The target is chromosomal protein MC1.

Target sequence: MSEKKYFVLMENGKDTSTVYHNKQPRQAALKAANKGHKDIRLRERGTDKVHVFTGQRNQVPKPASAPAWLKGDTVWKANVSKVGIERL

Starting nanobody, numbered sequentially along the chain: QVQLVESGGGLVQAGASLRLSCAASGSGALGINDLFGWYRQAPGKQRELVAAIGPGPSDINYADSVKGRFTISRDRAKNMVYLQMNSLKPEDTAVYYCNFDRLEGGRFVDSWGQGTQVTVSS

This is the structural model for those sequences.
Amino acid sequence: MSEKKYFVLMENGKDTSTVYHNKQPRQAALKAANKGHKDIRLRERGTDKVHVFTGQRNQVPKPASAPAWLKGDTVWKANVSKVGIERL
Amino acid sequence: QVQLVESGGGLVQAGASLRLSCAASGSGALGINDLFGWYRQAPGKQRELVAAIGPGPSDINYADSVKGRFTISRDRAKNMVYLQMNSLKPEDTAVYYCNFDRLEGGRFVDSWGQGTQVTVSS
Repeated sequence: MSEKKYFVLMENGKDTSTVYHNKQPRQAALKAANKGHKDIRLRERGTDKVHVFTGQRNQVPKPASAPAWLKGDTVWKANVSKVGIERL
Repeated sequence: QVQLVESGGGLVQAGASLRLSCAASGSGALGINDLFGWYRQAPGKQRELVAAIGPGPSDINYADSVKGRFTISRDRAKNMVYLQMNSLKPEDTAVYYCNFDRLEGGRFVDSWGQGTQVTVSS
């Protein structure tokens, strides 16, 4: 069972103040995609290793937990696709 | 966990206006499925939807009883949601609650404020 790691969200080649604490980089990437990020670059803190994902959204069936006022049969759900790993 | 704090309630006479505010802390930047609502509950009645705002510009809903009088809006940069209440009537007397729903893990997880009292005297 892997330990959680710190993933620093990068923008324009620089670290931002956003840090995710997850076991796997895909979990951190999903958090970034849910905030609207489409080009997702996550540096493992203390390393030069950068995980690269694309973020996207897809329509999925509206879950029963949705508030009653929300109309329509679908909601948007963020997903990520792994691009690869880069070294700084 | 998102925490919601309502403000702007009070005692007013019929025909007056009030503006309610809801500050959402701990939410971070608003996401693609972040939903806000204002609900109200009068003594002895069930909580009812007043106004709601979703991610898109057409995702605004009002209870029939408030259409034309109330306006929901938000400030994404400040994580604030507002309810402008014009032409208040005694029937609008209630505790008003801010609501936030976020899609997490395939289901919406809701958060609620503690409420702000609005009292409209005739």

All structures and outcomes here are computed, with each edit's effect inferred from a predicted complex rather than measured.

## Candidate 1: F108R

Q: The binder's F108, in CDR3, rests against target P63, S65, A66, P67, L70 and V75, and its backbone hydrogen-bonds to S65. What happens with arginine here?

A: It comes out behind the starting design in the prediction, with no reliable placement on the target. A flexible, charged side chain is probably a poor substitute for a flat ring on this largely nonpolar patch.

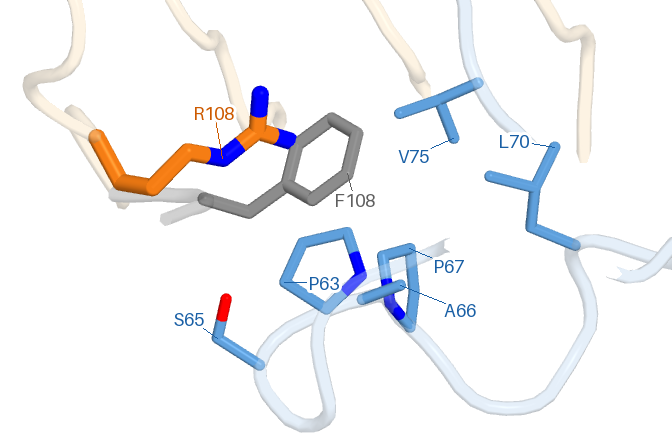
F108R overlaid on the starting pose, with the old side chain gray, the new one orange, and target P63, S65, A66, P67, L70 and V75 blue. The close-ups each come from a single predicted structure, whose polar contacts are dashed; only those that persist from model to model count as bonds in the text.

## Candidate 2: N61L

Q: In CDR2, the binder's N61 lies against target W69. How does leucine compare?

A: The two come out about level, so the starting design remains the current lead. L61 also touches W69, which suggests that this contact gains little from a greasier side chain of similar size.

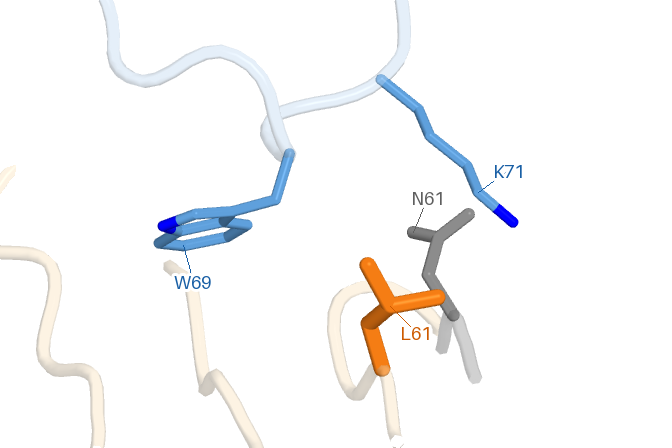
N61L beside target W69 and K71.

## Candidate 3: L35Y

Q: The binder's L35, in CDR1, contacts target P67, W69 and L70. What does tyrosine do in its place?

A: It comes out ahead in the prediction and becomes the current lead. Y35 keeps W69 and L70 but leaves P67. Nearby, binder N33 trades its hydrogen bond to the target's W76 backbone for bonds to N34 and R57, and the binder's L30 backbone bonds to target K35. Binder I32 and F108 lose touch with target W76 and L70, respectively. The larger, hydroxyl-tipped ring may help by reseating CDR1.

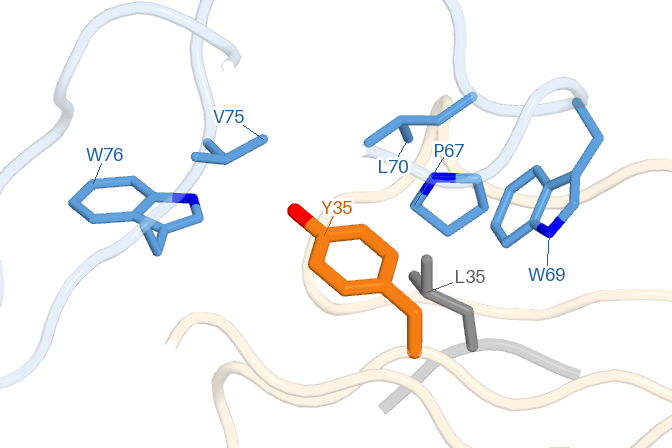
L35Y among target P67, W69, L70, V75 and W76.

## Candidate 4: N33T

Q: The binder's N33, in CDR1, now hydrogen-bonds to target N34 and R57 and leans on W76. What if it becomes threonine?

A: This candidate comes out ahead, so the current lead now carries L35Y and N33T. T33 bonds to target N34 through both backbone and side chain, and nestles against R57, W76, K77 and A78. Binder G28 and I32 also gain contacts with target N34, while binder S27 reaches target Y20. Threonine probably fits because it offers a hydroxyl for bonding and a methyl for packing in one compact group.

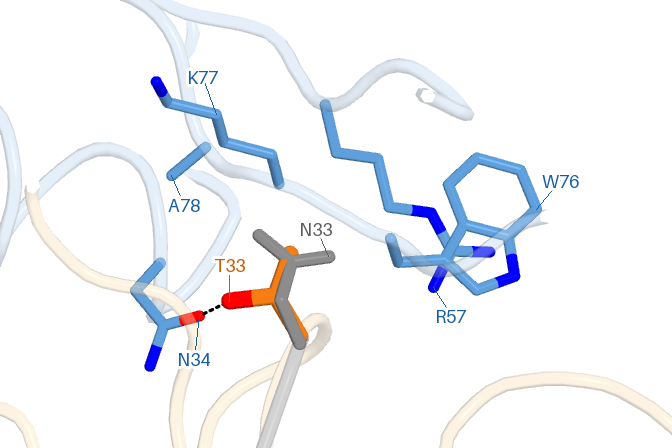
N33T with target N34, R57, W76, K77 and A78.

## Candidate 5: L30Y

Q: In CDR1, the binder's L30 hydrogen-bonds to target K35 through its backbone. How does tyrosine fare?

A: The prediction puts it behind the current lead. Y30 only grazes K35, and binder S27 loses target Y20. The bulkier ring may disturb the loop's backbone without finding a useful contact of its own.

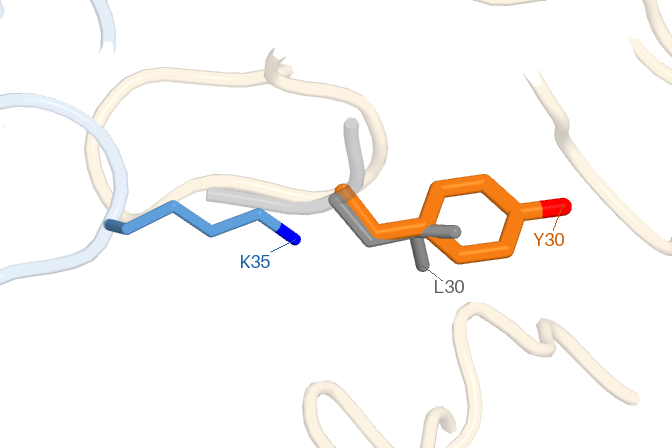
L30Y next to target K35.

## Candidate 6: G31A

Q: The binder's G31, also in CDR1, just brushes target N34 and K35. What does alanine's extra methyl change?

A: The candidate comes out far behind. A31 settles against target N34, but the pose shifts: the binder's G28 and L30 backbones lose their bonds to target N34 and K35, and binder S27 leaves target Y20. The loop may need glycine's small size or its unusual freedom of backbone angles.

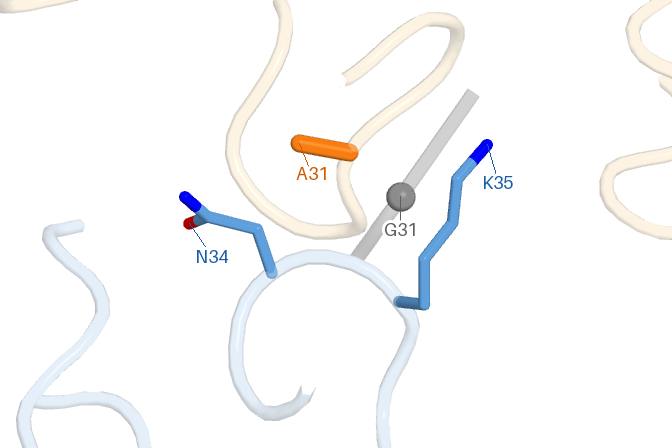
G31A with target N34 and K35.

## Candidate 7: Y35F

Q: In the current lead, CDR1's Y35 sits against target W69 and L70 and also hydrogen-bonds to the W76 backbone. What happens with phenylalanine, which lacks the hydroxyl?

A: It comes out far behind in the prediction, and the complex has no dependable pose. Since only the hydroxyl differs, its bond to the target backbone probably helps anchor this arrangement.

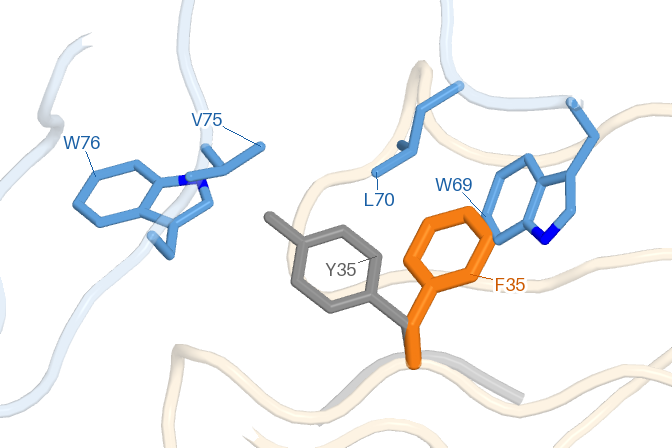
Y35F overlaid on the current lead's pose, with target W69, L70, V75 and W76.

## Candidate 8: T33G

Q: The binder's T33 bonds to target N34 and fits against R57, W76, K77 and A78. What does glycine do at this CDR1 position?

A: Glycine finishes far behind the current lead. Its backbone still bonds to N34, but the side-chain bond and packing vanish, as do backbone bonds from binder L30 and I32 to target K35 and R57. Threonine seems to steady its neighbors as well as make its own contacts.

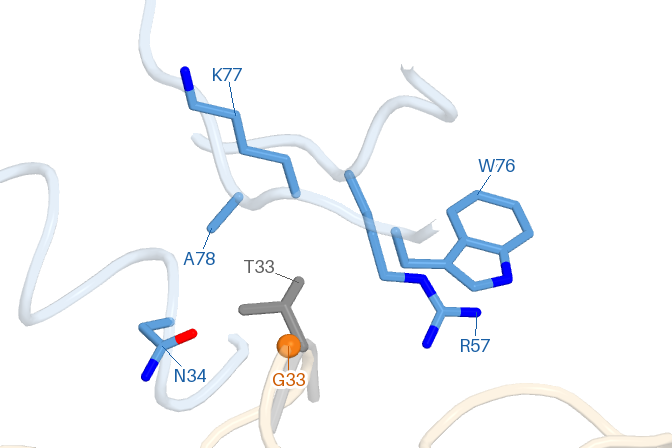
T33G with target N34, R57, W76, K77 and A78.

## Candidate 9: D34N

Q: The binder's D34, in CDR1, hydrogen-bonds to the target's N34. What if this aspartate becomes a neutral asparagine?

A: In the prediction, it falls far behind. The new residue hardly meets target N34, and binder S27 and G28 lose their contacts with target Y20 and N34. A charged carboxylate is likely the better hydrogen-bond acceptor here, and it may also suit the lysine-rich target.

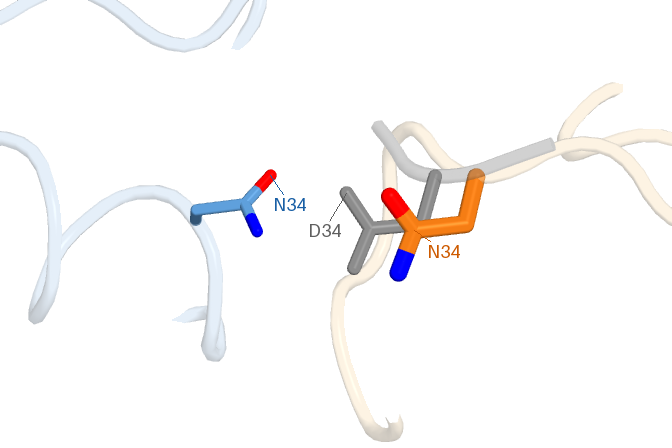
The binder's D34N beside the target's N34.

## Candidate 10: Y35M

Q: Binder Y35 links CDR1 to target W69, L70 and the W76 backbone. How does methionine compare?

A: It comes out far behind, with no trustworthy docking arrangement. Methionine is hydrophobic but offers neither a rigid ring nor a hydroxyl, so it presumably cannot combine packing with the backbone bond.

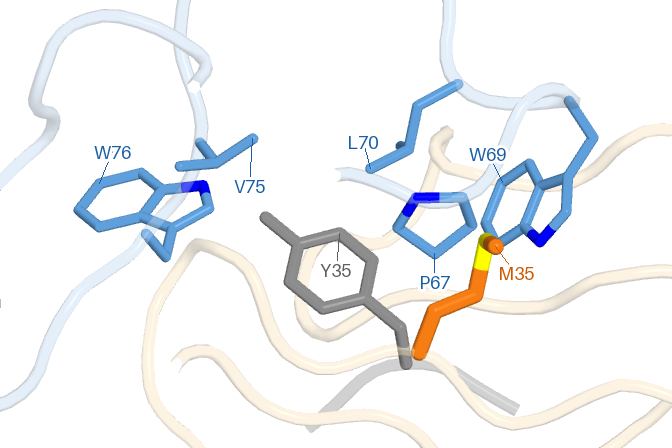
Y35M overlaid on the current lead's pose, with target P67, W69, L70, V75 and W76.

## Candidate 11: T33V

Q: In CDR1, binder T33 bonds to target N34 while touching R57, W76, K77 and A78. What happens when valine swaps its hydroxyl for a methyl?

A: The prediction places valine far behind. V33 contacts target N34, R57 and W76 but makes neither hydrogen bond, and binder S27, G28 and I32 lose contacts too. The two side chains are nearly the same shape, which points to the hydroxyl as the missing ingredient.

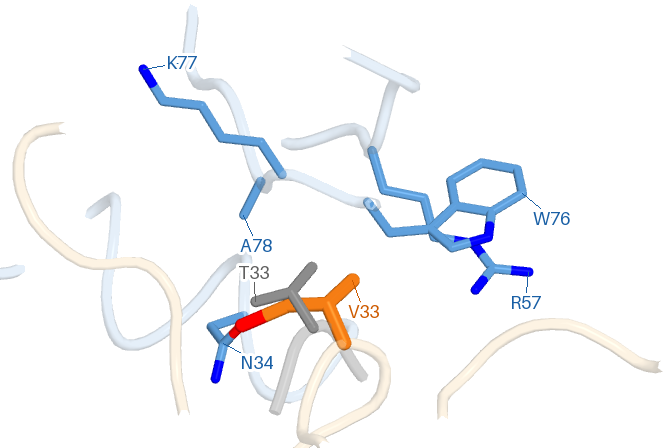
T33V with target N34, R57, W76, K77 and A78.

## Candidate 12: F108V

Q: The binder's F108 now covers target P63, S65, A66, P67 and V75, with its backbone bonded to S65. How does valine do in this CDR3 spot?

A: It comes out far behind, and its position on the target is uncertain. Taken with the arginine result, this suggests that the patch needs more than hydrophobicity, perhaps a broad ring to lie against the prolines.

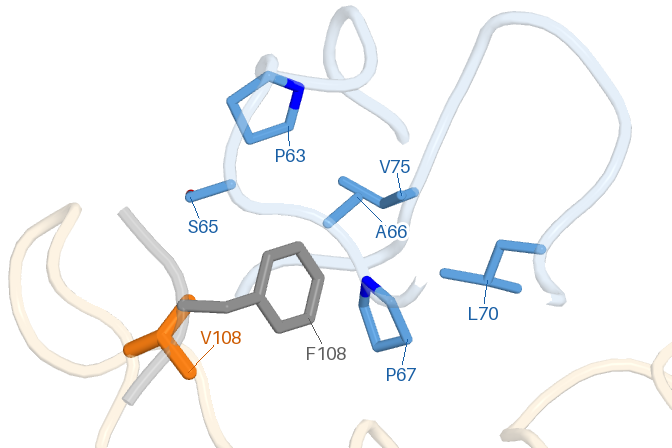
F108V overlaid on the current lead's pose, with target P63, S65, A66, P67, L70 and V75.

## Candidate 13: S27Y

Q: Early in CDR1, the binder's S27 touches target Y20. What follows from making it a tyrosine?

A: This candidate lands far behind in the prediction and yields no reliable pose. Crowding by the large ring is possible, but there are no dependable contacts to confirm it.

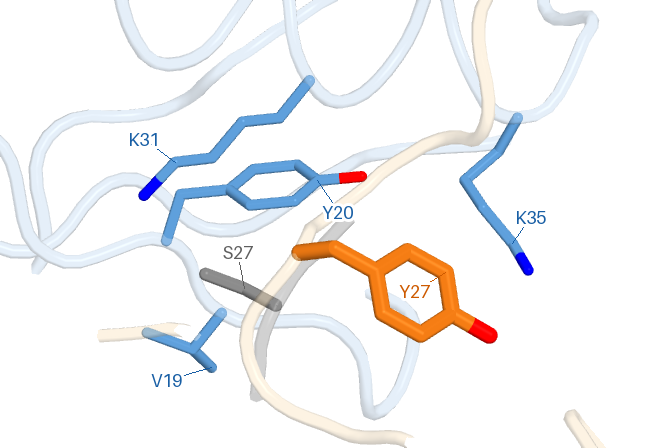
S27Y overlaid on the current lead's pose, with target V19, Y20, K31 and K35.

## Candidate 14: F36L

Q: At the end of CDR1, the binder's F36 only skims target W69. What does leucine change?

A: It comes out ahead, and F36L joins L35Y and N33T in the current lead. L36 also only skims W69, so direct contact does not explain the gain. Binder Y35 picks up target V75, and the backbone of framework R76 bonds to target K35, though R76 also nears the like-charged target R57. Binder S27, G28 and A29 lose contacts. The smaller side chain may act indirectly, changing how CDR1 sits.

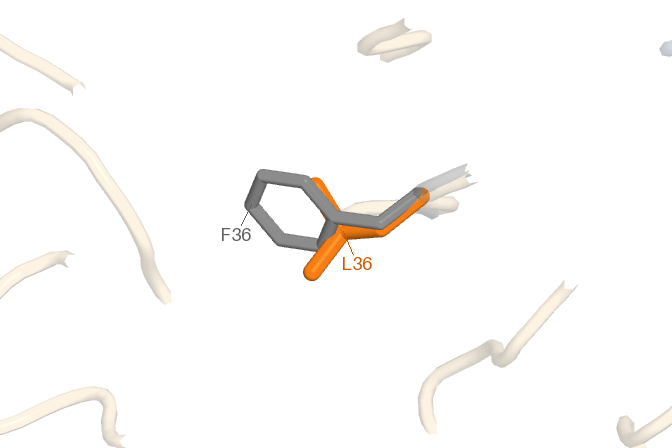
F36L, with no target residue close enough to be drawn.

## Candidate 15: G56D

Q: The binder's G56, in CDR2, makes only glancing contact with target W76. How does aspartate fare?

A: It comes out far behind the current lead, without a well-defined pose. The cause is unclear: the turn may need glycine's flexibility, or a charge may sit badly beside the tryptophan ring.

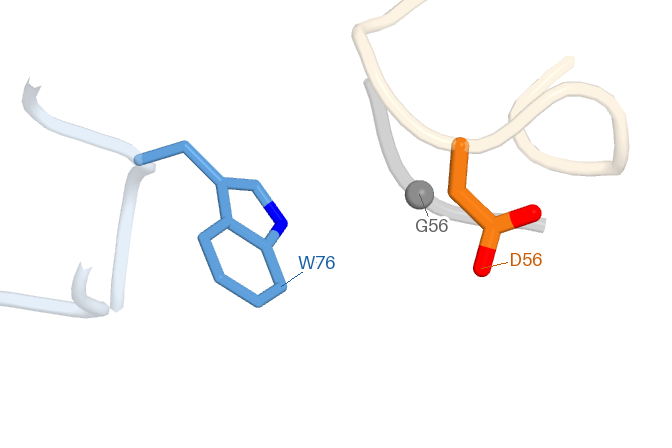
G56D overlaid on the current lead's pose, beside target W76.

## Candidate 16: D59T

Q: Also in CDR2, the binder's D59 rests against target W69. What about threonine here?

A: The prediction leaves it far behind and cannot place the binder reliably. The W69 contact alone does not explain so large a drop, though losing the charge or branching next to the backbone might unsettle CDR2.

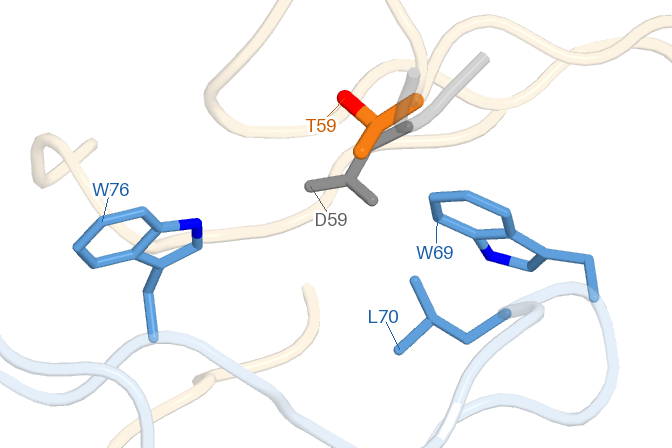
D59T overlaid on the current lead's pose, with target W69, L70 and W76.

## Candidate 17: Y35H

Q: Binder Y35, in CDR1, now contacts target W69, L70 and V75 and bonds to the W76 backbone. What happens with histidine, another polar ring?

A: Histidine comes out far behind, with no convincing placement. Its shorter side chain probably cannot reach the W76 backbone while covering the same nonpolar surface.

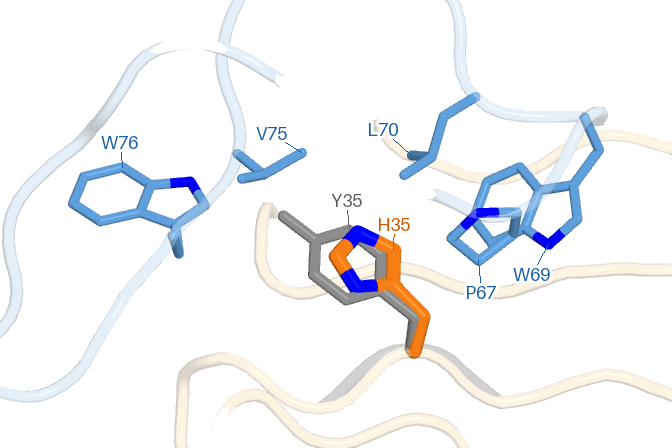
Y35H overlaid on the current lead's pose, with target P67, W69, L70, V75 and W76.

## What MC1 wants from a binder

The best design is candidate 14, carrying N33T, L35Y and F36L. It comes out far ahead of the starting nanobody, with a confidently predicted interface.

Final sequence: QVQLVESGGGLVQAGASLRLSCAASGSGALGITDYLGWYRQAPGKQRELVAAIGPGPSDINYADSVKGRFTISRDRAKNMVYLQMNSLKPEDTAVYYCNFDRLEGGRFVDSWGQGTQVTVSS

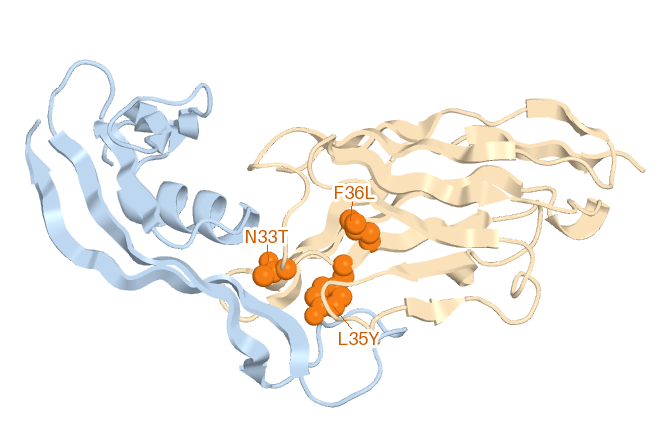
The whole final complex, with the target pale blue, the binder pale orange, and the N33T, L35Y and F36L side chains as orange spheres.

The predictions favor a CDR1 that pairs packing with well-placed hydrogen bonds. That means threonine at binder position 33 and aspartate at 34, both able to bond to target N34, and tyrosine at 35 to cover target W69, L70 and V75 while reaching the W76 backbone. In CDR3, they favor phenylalanine at 108 against the target's proline-rich loop. Binder L49, A52, D59 and N61 surround target W69, with aspartate preferred over threonine at 59 and leucine tolerated at 61. At 36, leucine is favored over phenylalanine despite making almost no contact.

The predictions argue against removing the hydroxyls at binder positions 33 and 35, neutralizing the aspartates at 34 and 59, or giving up the ring at 108. They also favor keeping the glycines at 31 and 56, and keeping bulky tyrosines out of positions 27 and 30.